User: The target is a YdhG-like domain-containing protein from Lactobacillales: MEMIKITDYLAQVAPEHQALMEELYHYLQSLMPVGVTETISYQMPAFYLGKPVVYFAAAKKHWGLYPTPGPIAHFAEELAKYPTSKGAIRFSYTEPLPKELLAKIVSYRLTEIKAAN

The starting binder is a nanobody, numbered sequentially along its chain: QVQLQESGGGLVQAGDSLRLSCAASGRTSIIYAMGWFRQAPGKEREFVAASGMDTYYADSVKGRFTISRNNAKNTVYLQMNSLKPEDTAVYYCVAASDPGFDDQVRESDFDYWGQGTQVTVSS

Modelled complex:
């Protein structure tokens, strides 16, 4: 039986990071409207609404959020204190989840997806 | 924690094909991208190809080399067609625990490195 659910992914996260990654998963899930589906894509947890809403991953030294490039460009000033690339934002395992920022990013991405339809 | 084992290198003639394989073992659940670098004698290591959220190739191999992955086996492949003497190098398998690459793939993007496999292309 292969891992196809986000909860299967979370069970394989390093034990010292599991609590934070479970908190992240449940929080992101709470931000999603009806119709969003969950899957594993690129070996990462992913939320989809016809298009990718956001991915996340437990990397070795940090966890990451992958909301596509649009939100990262839009929130560049608020993201200045985080290491970023065009499609990725890196967060420390030792800090609490930045819940207000995560909500803004997800909300913006959902607006992008609606506008493209 | 993660071990990478290359195979498939060897001696071939210009114009031949080779297929390199690299299997990852250990804590493979944190591997989100795999790829290849190479180093010819007396030269710096250079990027060849990587497969993560997208696929990247060095200009010098584009159209001749194809990277592919079998995620169930934690294995990456490099199909090398139309080989040239300039492709002679030790080929290193690499793996990353961060799937987020910029347009430029750098050595620092990869946390794990194999021991390398020799490819020699004679004219």
């Amino acid at each position: 039986m292969e891992m196809i659910k986000i909860t299967d992914y979370l069970a394989q996260v390093a034990p010292e990071h599991q609590a934070l990654m479970e908190e992240l998963y449940h929080y992101l899930q709470s931000l999603m409207p009806v119709g969003v589906t969950e899957t594993i894509s690129y070996q990462m947890p992913a939320f989809y609404l016809g298009k990718p809403v956001v991915y996340f991953a437990a990397a070795k030294k940090h966890w990451g959020l992958y909301p596509t490039p649009g939100p990262i460009a839009h929130f560049a000033e608020e993201l200045a204190k985080y290491p970023t690339s065009k499609g990725a934002i890196r967060f420390s395992y030792t800090e609490p989840l930045p819940k207000e920022l995560l909500a803004k990013i997800v909300s913006y991405r959902l607006t992008e997806i609606k506008a493209a339809n | 924690q993660v071990q990478l084992q290359e195979s498939g290198g060897g001696l071939v003639q210009a114009g031949d094909s080779l297929r390199l394989s690299c299997a990852a073992s250990g804590r493979t659940s944190i591997i989100y991208a795999m790829g290849w670098f190479r180093q010819a004698p007396g030269k710096e290591r250079e990027f060849v190809a990587a497969s993560g959220m997208d696929t990247y190739y060095a200009d010098s191999v584009k159209g001749r080399f194809t990277i592919s992955r079998n995620n169930a086996k934690n294995t990456v492949y490099l199909q090398m067609n139309s080989l040239k003497p300039e492709d002679t190098a030790v080929y290193y398998c690499v793996a990353a625990s961060d799937p987020g690459f910029d347009d430029q793939v750098r050595e620092s993007d990869f946390d794990y490195w194999g021991q390398g496999t020799q490819v020699t292309v004679s004219s």

Where do they meet?

Advisor: The binder's three CDR loops meet target strands bearing Met44, Tyr55, Ala57, Tyr66 and Arg90, along with adjacent loops and helical Tyr9. Every structure here, and every verdict on whether binding rises, falls or holds, is computed rather than measured.

User: One mutant combines Met53Leu in CDR2 with Asp103Val in CDR3. Met53 rests against target Tyr42, Met44, Tyr55 and Tyr66, while Asp103 has no stable contact. What happens?

Advisor: It is a far poorer predicted binder, with no reliable pose. Branched leucine may fit that aromatic patch less well than flexible methionine, but either mutation could be responsible.

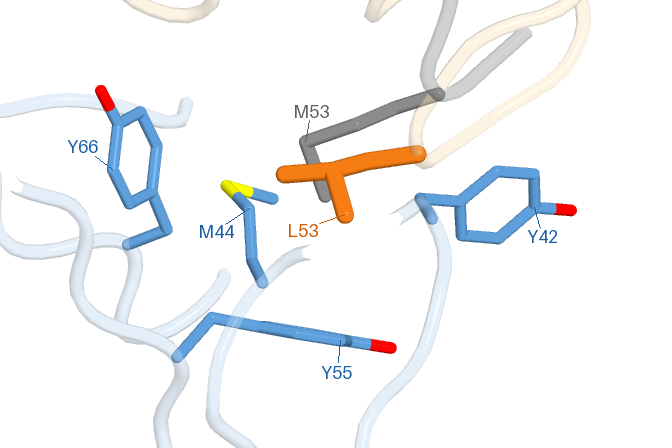
Met53Leu beside target Tyr42, Met44, Tyr55 and Tyr66, with the old side chain gray, the new one orange and target residues blue. The close-ups each come from a single predicted structure, whose polar contacts are dashed; the text counts only contacts that most of the models share.

User: What about Phe101Tyr, at a CDR3 position with no lasting target contact?

Advisor: The mutant is predicted to bind far worse and cannot be placed confidently. The contacts don't explain why one hydroxyl matters so much.

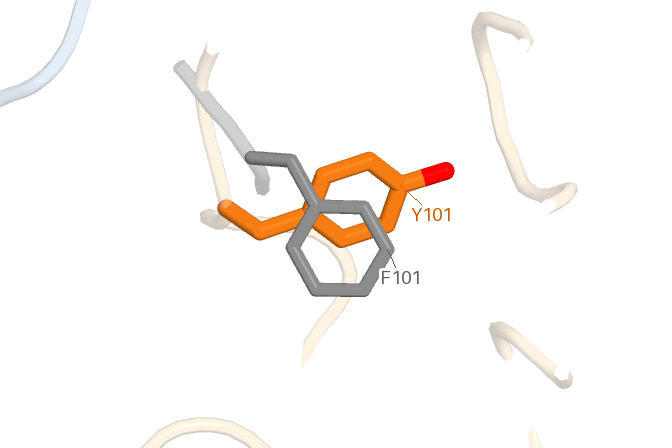
Phe101Tyr, with no target residue close enough to draw.

User: Ala33Ile enlarges a CDR1 residue that makes no steady contact. How does it fare?

Advisor: It is a better predicted binder and becomes the parent, the design that further mutations build on. Ile33 gains no stable contact, and the binder loses Tyr32's packing on target Tyr9 and framework Arg69's hydrogen bond to target Gln43. The benefit may be indirect, perhaps through loop support.

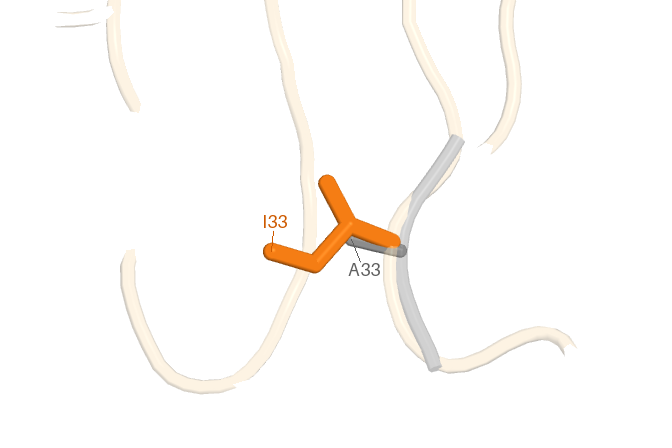
Ala33Ile, with no target residue near enough to show.

User: Pro99 in CDR3 lies against target Met44 and Tyr66. What does Pro99Leu do?

Advisor: Predicted binding is far worse, and no dependable pose emerges. Proline's compact ring probably both fits the surface and restrains the loop, which leucine cannot reproduce.

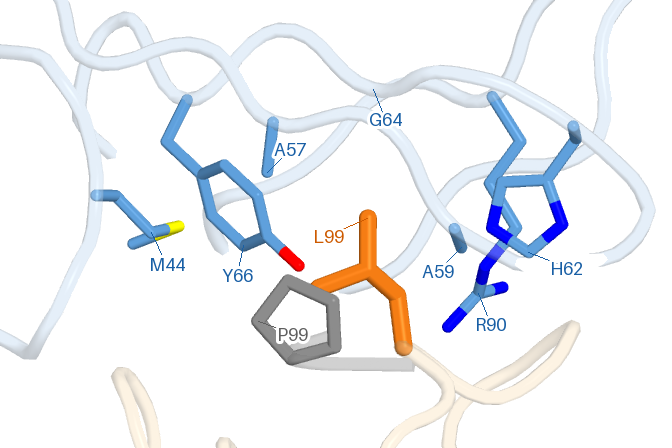
Pro99Leu near target Met44, Ala57, His62, Tyr66 and Arg90.

User: And Gln104Arg, where the CDR3 glutamine has no regular target partner?

Advisor: Predicted binding is about the same, so the parent stays. Arginine finds no partner either, suggesting that its charge sits outside the interface.

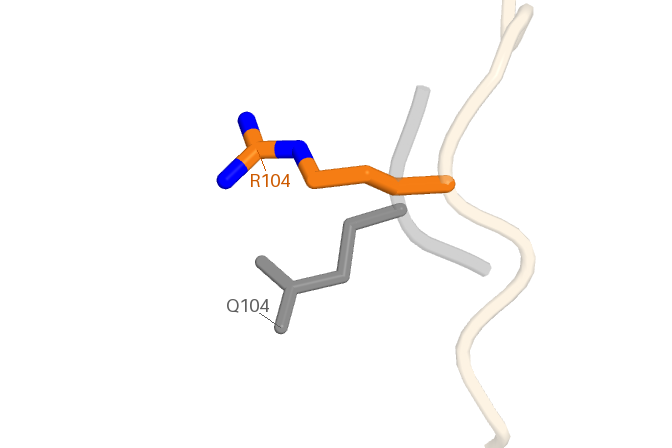
Gln104Arg, with no target residue in drawing range.

User: Ala96, early in CDR3, also lacks a steady contact. What comes of Ala96Ser?

Advisor: The mutant is a comparable predicted binder and is not kept. Serine likewise stays off the target, and its small hydroxyl seems easily accommodated.

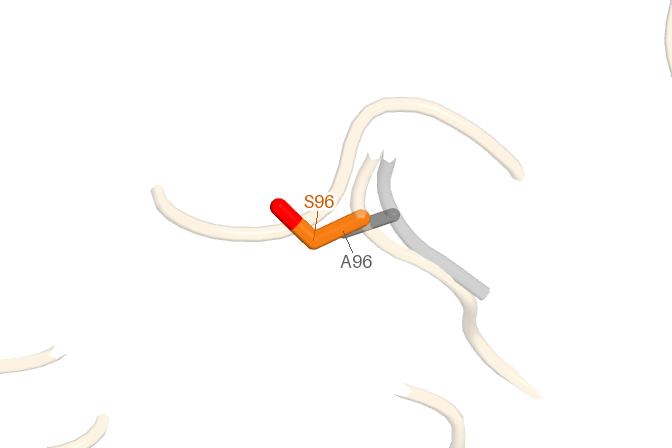
Ala96Ser, with no target residue close enough to appear.

User: Gly52 in CDR2 only grazes target Tyr42. What about Gly52Met?

Advisor: This one is predicted to bind worse. Met52 still only grazes Tyr42, while its neighbor Met53 loses its packing on target Met44. The added bulk may shift the loop.

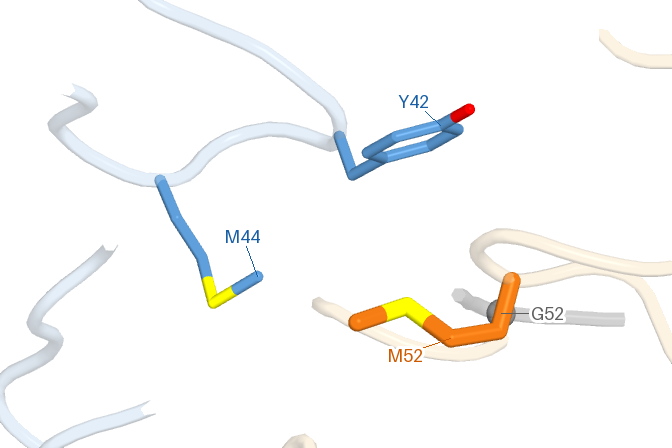
Gly52Met beside target Tyr42 and Met44.

User: Tyr32 in CDR1 hydrogen-bonds to target Tyr9 and the Ala58 backbone, and sits against Gln43, Met44 and Ala57. How does Tyr32Trp compare?

Advisor: It is a much poorer predicted binder, without a trustworthy pose. Tryptophan is larger and lacks the hydroxyl, so it probably cannot recreate those bonds.

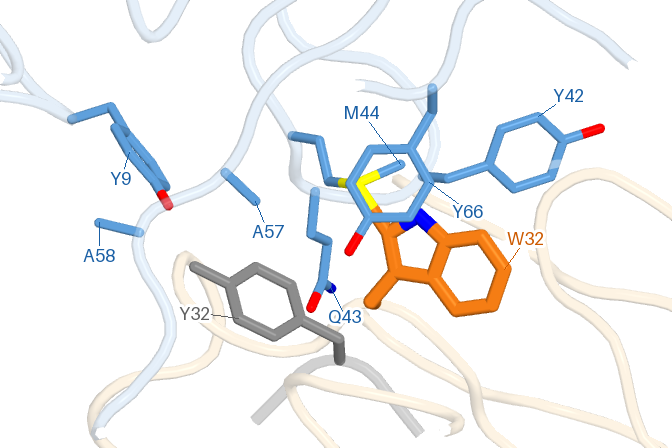
Tyr32Trp among target Tyr9, Gln43, Met44, Ala57 and Ala58.

User: Asp98 in CDR3 touches target His62 and forms a salt bridge with Arg90. What happens with Asp98Trp?

Advisor: The mutant is predicted to bind far worse, and its placement is uncertain. A bulky neutral ring cannot form the salt bridge and may crowd the site.

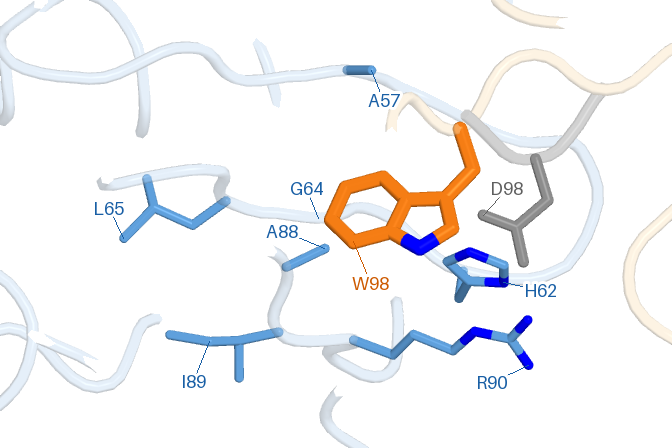
Asp98Trp near target Ala57, His62, Ala88 and Arg90.

User: In this parent, Phe101 brushes target Ser85. What does Phe101Ser do?

Advisor: Predicted binding hardly changes, and the parent is retained. Serine lightly touches target Ser85, Lys86 and Ala88, so the phenyl ring apparently contributes little here.

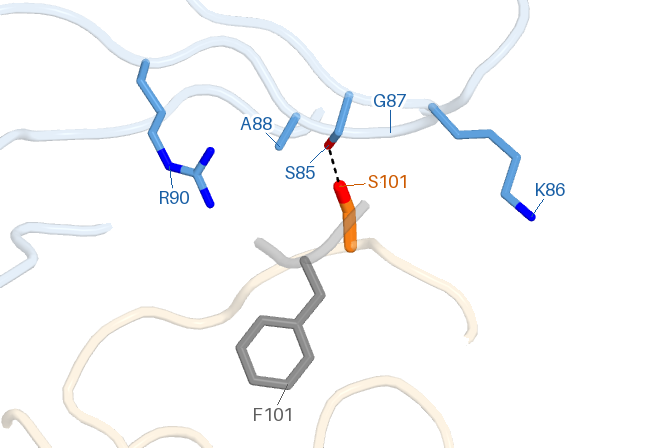
Phe101Ser beside target Ser85, Lys86, Ala88 and Arg90.

User: Asp98Ile with Pro99Thr replaces the residues touching target His62 and Arg90, and Met44 and Tyr66, respectively. What is the result?

Advisor: The pair makes a far poorer predicted binder with no settled pose. Losing either the charge or the rigid ring might be enough, and their effects can't be separated.

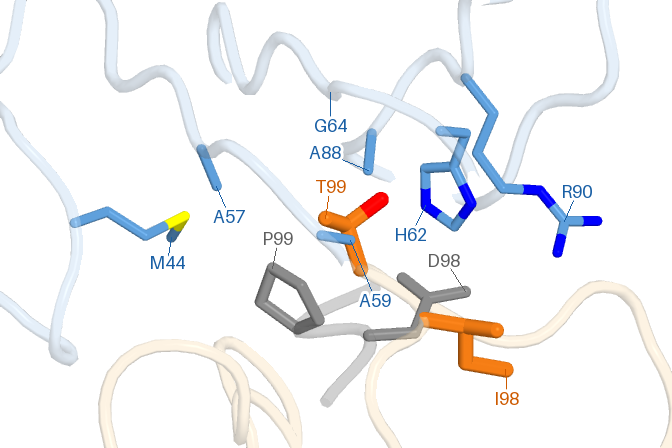
Asp98Ile and Pro99Thr near target Met44, Ala57, His62 and Arg90.

User: What about Gly52Tyr with Asp103Glu? The old residues just reach target Tyr42 and Lys86, respectively.

Advisor: This mutant is predicted to bind much worse and has no convincing pose. Crowding at position 52 would fit the methionine result, though the glutamate may contribute.

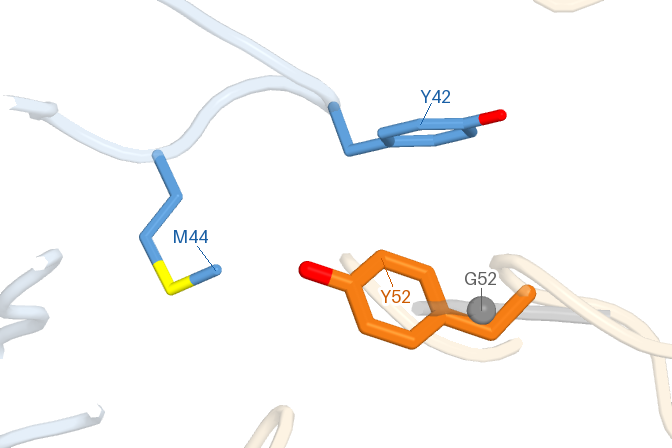
Gly52Tyr beside target Tyr42 and Met44.

User: And Gly52Asp with Phe101Tyr, replacing light contacts with target Tyr42 and Ser85?

Advisor: Predicted binding is again far worse, with no reliable placement. Position 52 may resist added side chains, but Phe101Tyr alone also fared badly in the starting design, so the cause is unclear.

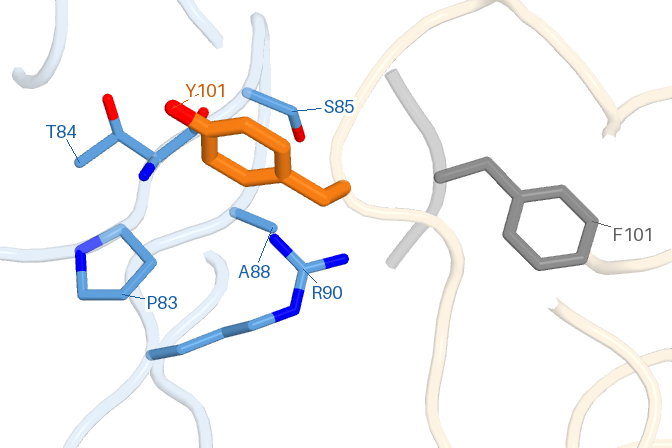
Phe101Tyr, with the mutant laid onto the parent's pose, near target Pro83, Thr84, Ser85, Ala88 and Arg90.

User: Asp98Lys reverses the charge facing target His62 and Arg90. How does that go?

Advisor: It is a far poorer predicted binder, and the pose is doubtful. Lysine would be expected to repel Arg90. Together with the tryptophan result, this suggests the site needs a small, negative side chain.

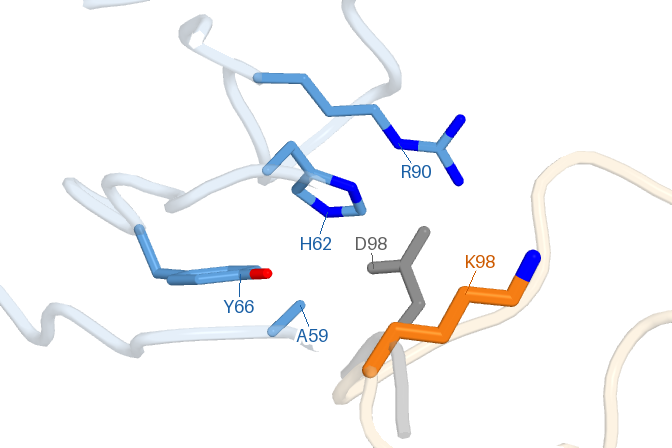
Asp98Lys near target Ala59, His62, Tyr66 and Arg90.

User: Tyr32Phe keeps the ring lying on target Gln43, Met44 and Ala57 but removes the hydroxyl, at a residue bonded to Tyr9 and Ala58. What follows?

Advisor: The mutant is predicted to bind far worse and cannot be positioned with confidence. Since only the hydroxyl differs, its hydrogen bonding is probably central to this anchor.

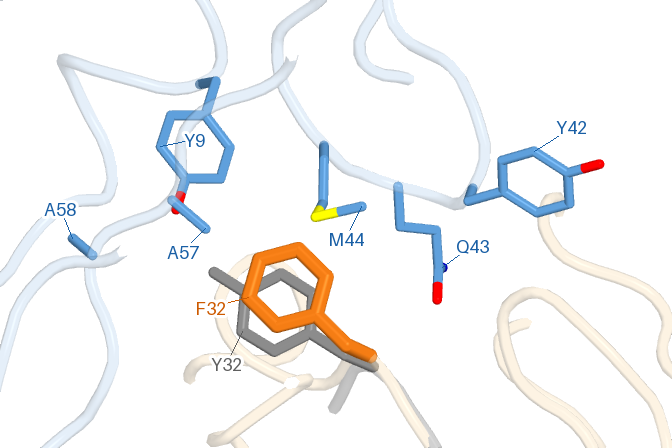
Tyr32Phe among target Tyr9, Gln43, Met44, Ala57 and Ala58.

User: Gly52Ser with Met53Tyr alters the glycine skimming target Tyr42 and the methionine lying on Tyr42, Met44 and Tyr55. How does it do?

Advisor: It is a much poorer predicted binder, lacking a credible pose. A rigid ring may not fit where methionine bends, or serine may disturb the loop.

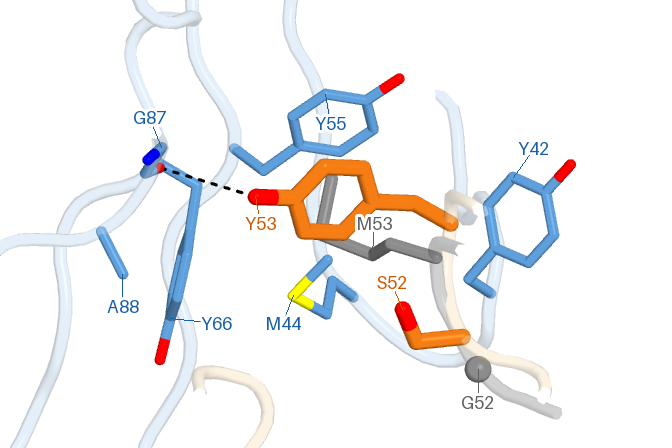
Gly52Ser and Met53Tyr near target Tyr42, Met44, Tyr55 and Tyr66.

User: What about Ser29Pro in CDR1 with Phe101Tyr? The old residues lightly touch target Gln12 and Ser85, respectively.

Advisor: This mutant is predicted to bind far better and becomes the parent. Tyr101 nestles against target Pro83, Thr84, Ser85 and Arg90, hydrogen-bonds to the Thr84 backbone, and bonds to Ser85 through its own backbone. Pro29 makes no steady contact, but binder Ile30 now meets target Tyr9 and Gln12, and Tyr32 regains its packing on Tyr9.

Proline may stiffen CDR1 in a helpful shape while tyrosine secures CDR3. Neither mutation is tested alone on the Ile33 parent, so neither can take the credit. The earlier Phe101Tyr mutants suggest that tyrosine's effect depends on the surrounding sequence.

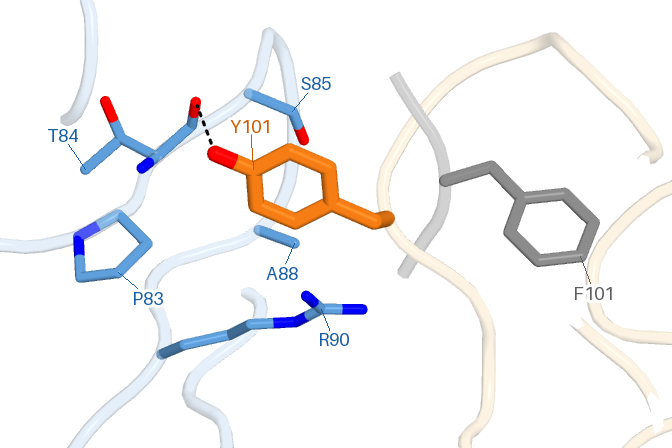
Phe101Tyr beside target Pro83, Thr84, Ser85, Ala88 and Arg90.

User: Asp54His in CDR2 comes with Ala96Ser, and neither old residue holds a target contact. What happens?

Advisor: The mutant is predicted to bind about as well as the parent, which stays. Neither new residue engages the target. Binder Tyr101 adds contacts with target Lys86 and Gly87, without a clear predicted benefit.

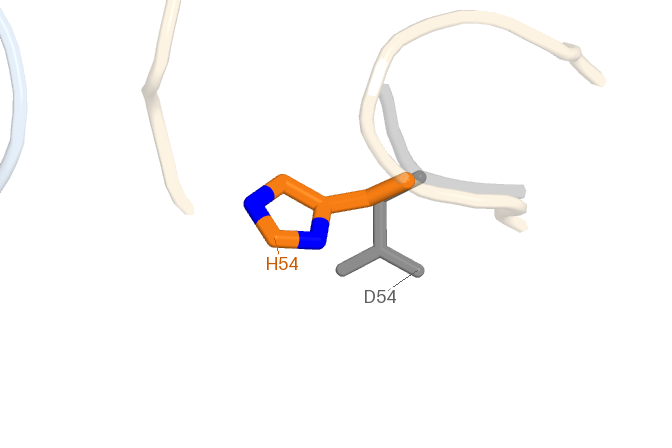
Asp54His, with no target residue near enough to draw.

User: And Asp54His alone, replacing that same unpartnered aspartate?

Advisor: Predicted binding is essentially unchanged, and the mutation is not kept. Histidine makes no steady contact either, so this charge seems to matter little.

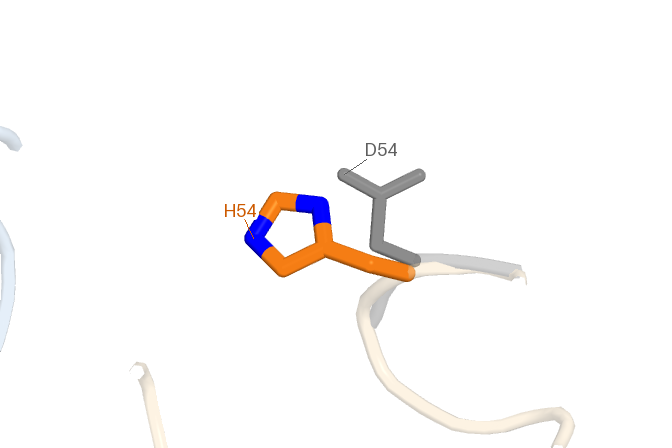
Asp54His alone, with no target residue in range.

User: Which design is best overall?

Advisor: The one carrying Ser29Pro, Ala33Ile and Phe101Tyr. It is a far better predicted binder than the start, with a confidently modelled interface: QVQLQESGGGLVQAGDSLRLSCAASGRTPIIYIMGWFRQAPGKEREFVAASGMDTYYADSVKGRFTISRNNAKNTVYLQMNSLKPEDTAVYYCVAASDPGYDDQVRESDFDYWGQGTQVTVSS

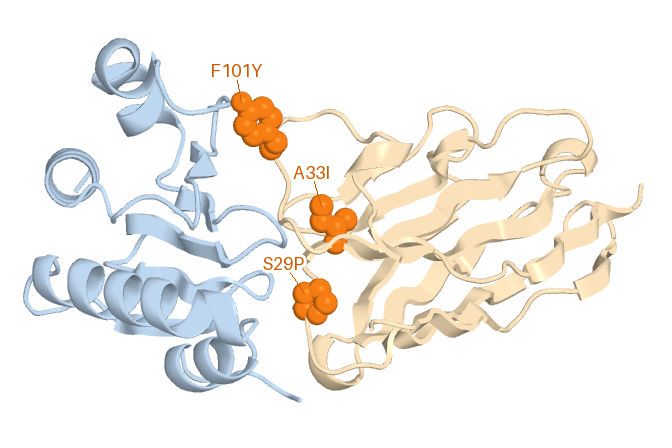
The final complex, with the target pale blue, the binder pale orange and side chains that differ from the start as orange spheres.

User: What does this target want from a binder?

Advisor: The predictions favor tyrosine at binder position 32, with its hydroxyl, to bond with target Tyr9 and the Ala58 backbone. They favor aspartate at 98, paired with target Arg90 and His62, and proline at 99 against target Met44, Ala57 and Tyr66. Flexible, hydrophobic Met53 covers target Tyr42, Met44 and Tyr55, though it is only ever replaced alongside another mutation.

Around this core, they favor Ile33, and Pro29 together with Tyr101. In that combination, binder Ile30 lies on the target's Tyr9 helix and Tyr101 on its loop from Pro83 to Ser85. Binder positions 54, 96 and 104 tolerate the substitutions tried.

The predictions argue against swapping Tyr32 for another aromatic, removing the charge at 98, replacing Pro99, adding bulk at Gly52, or assuming that Tyr101 helps on its own.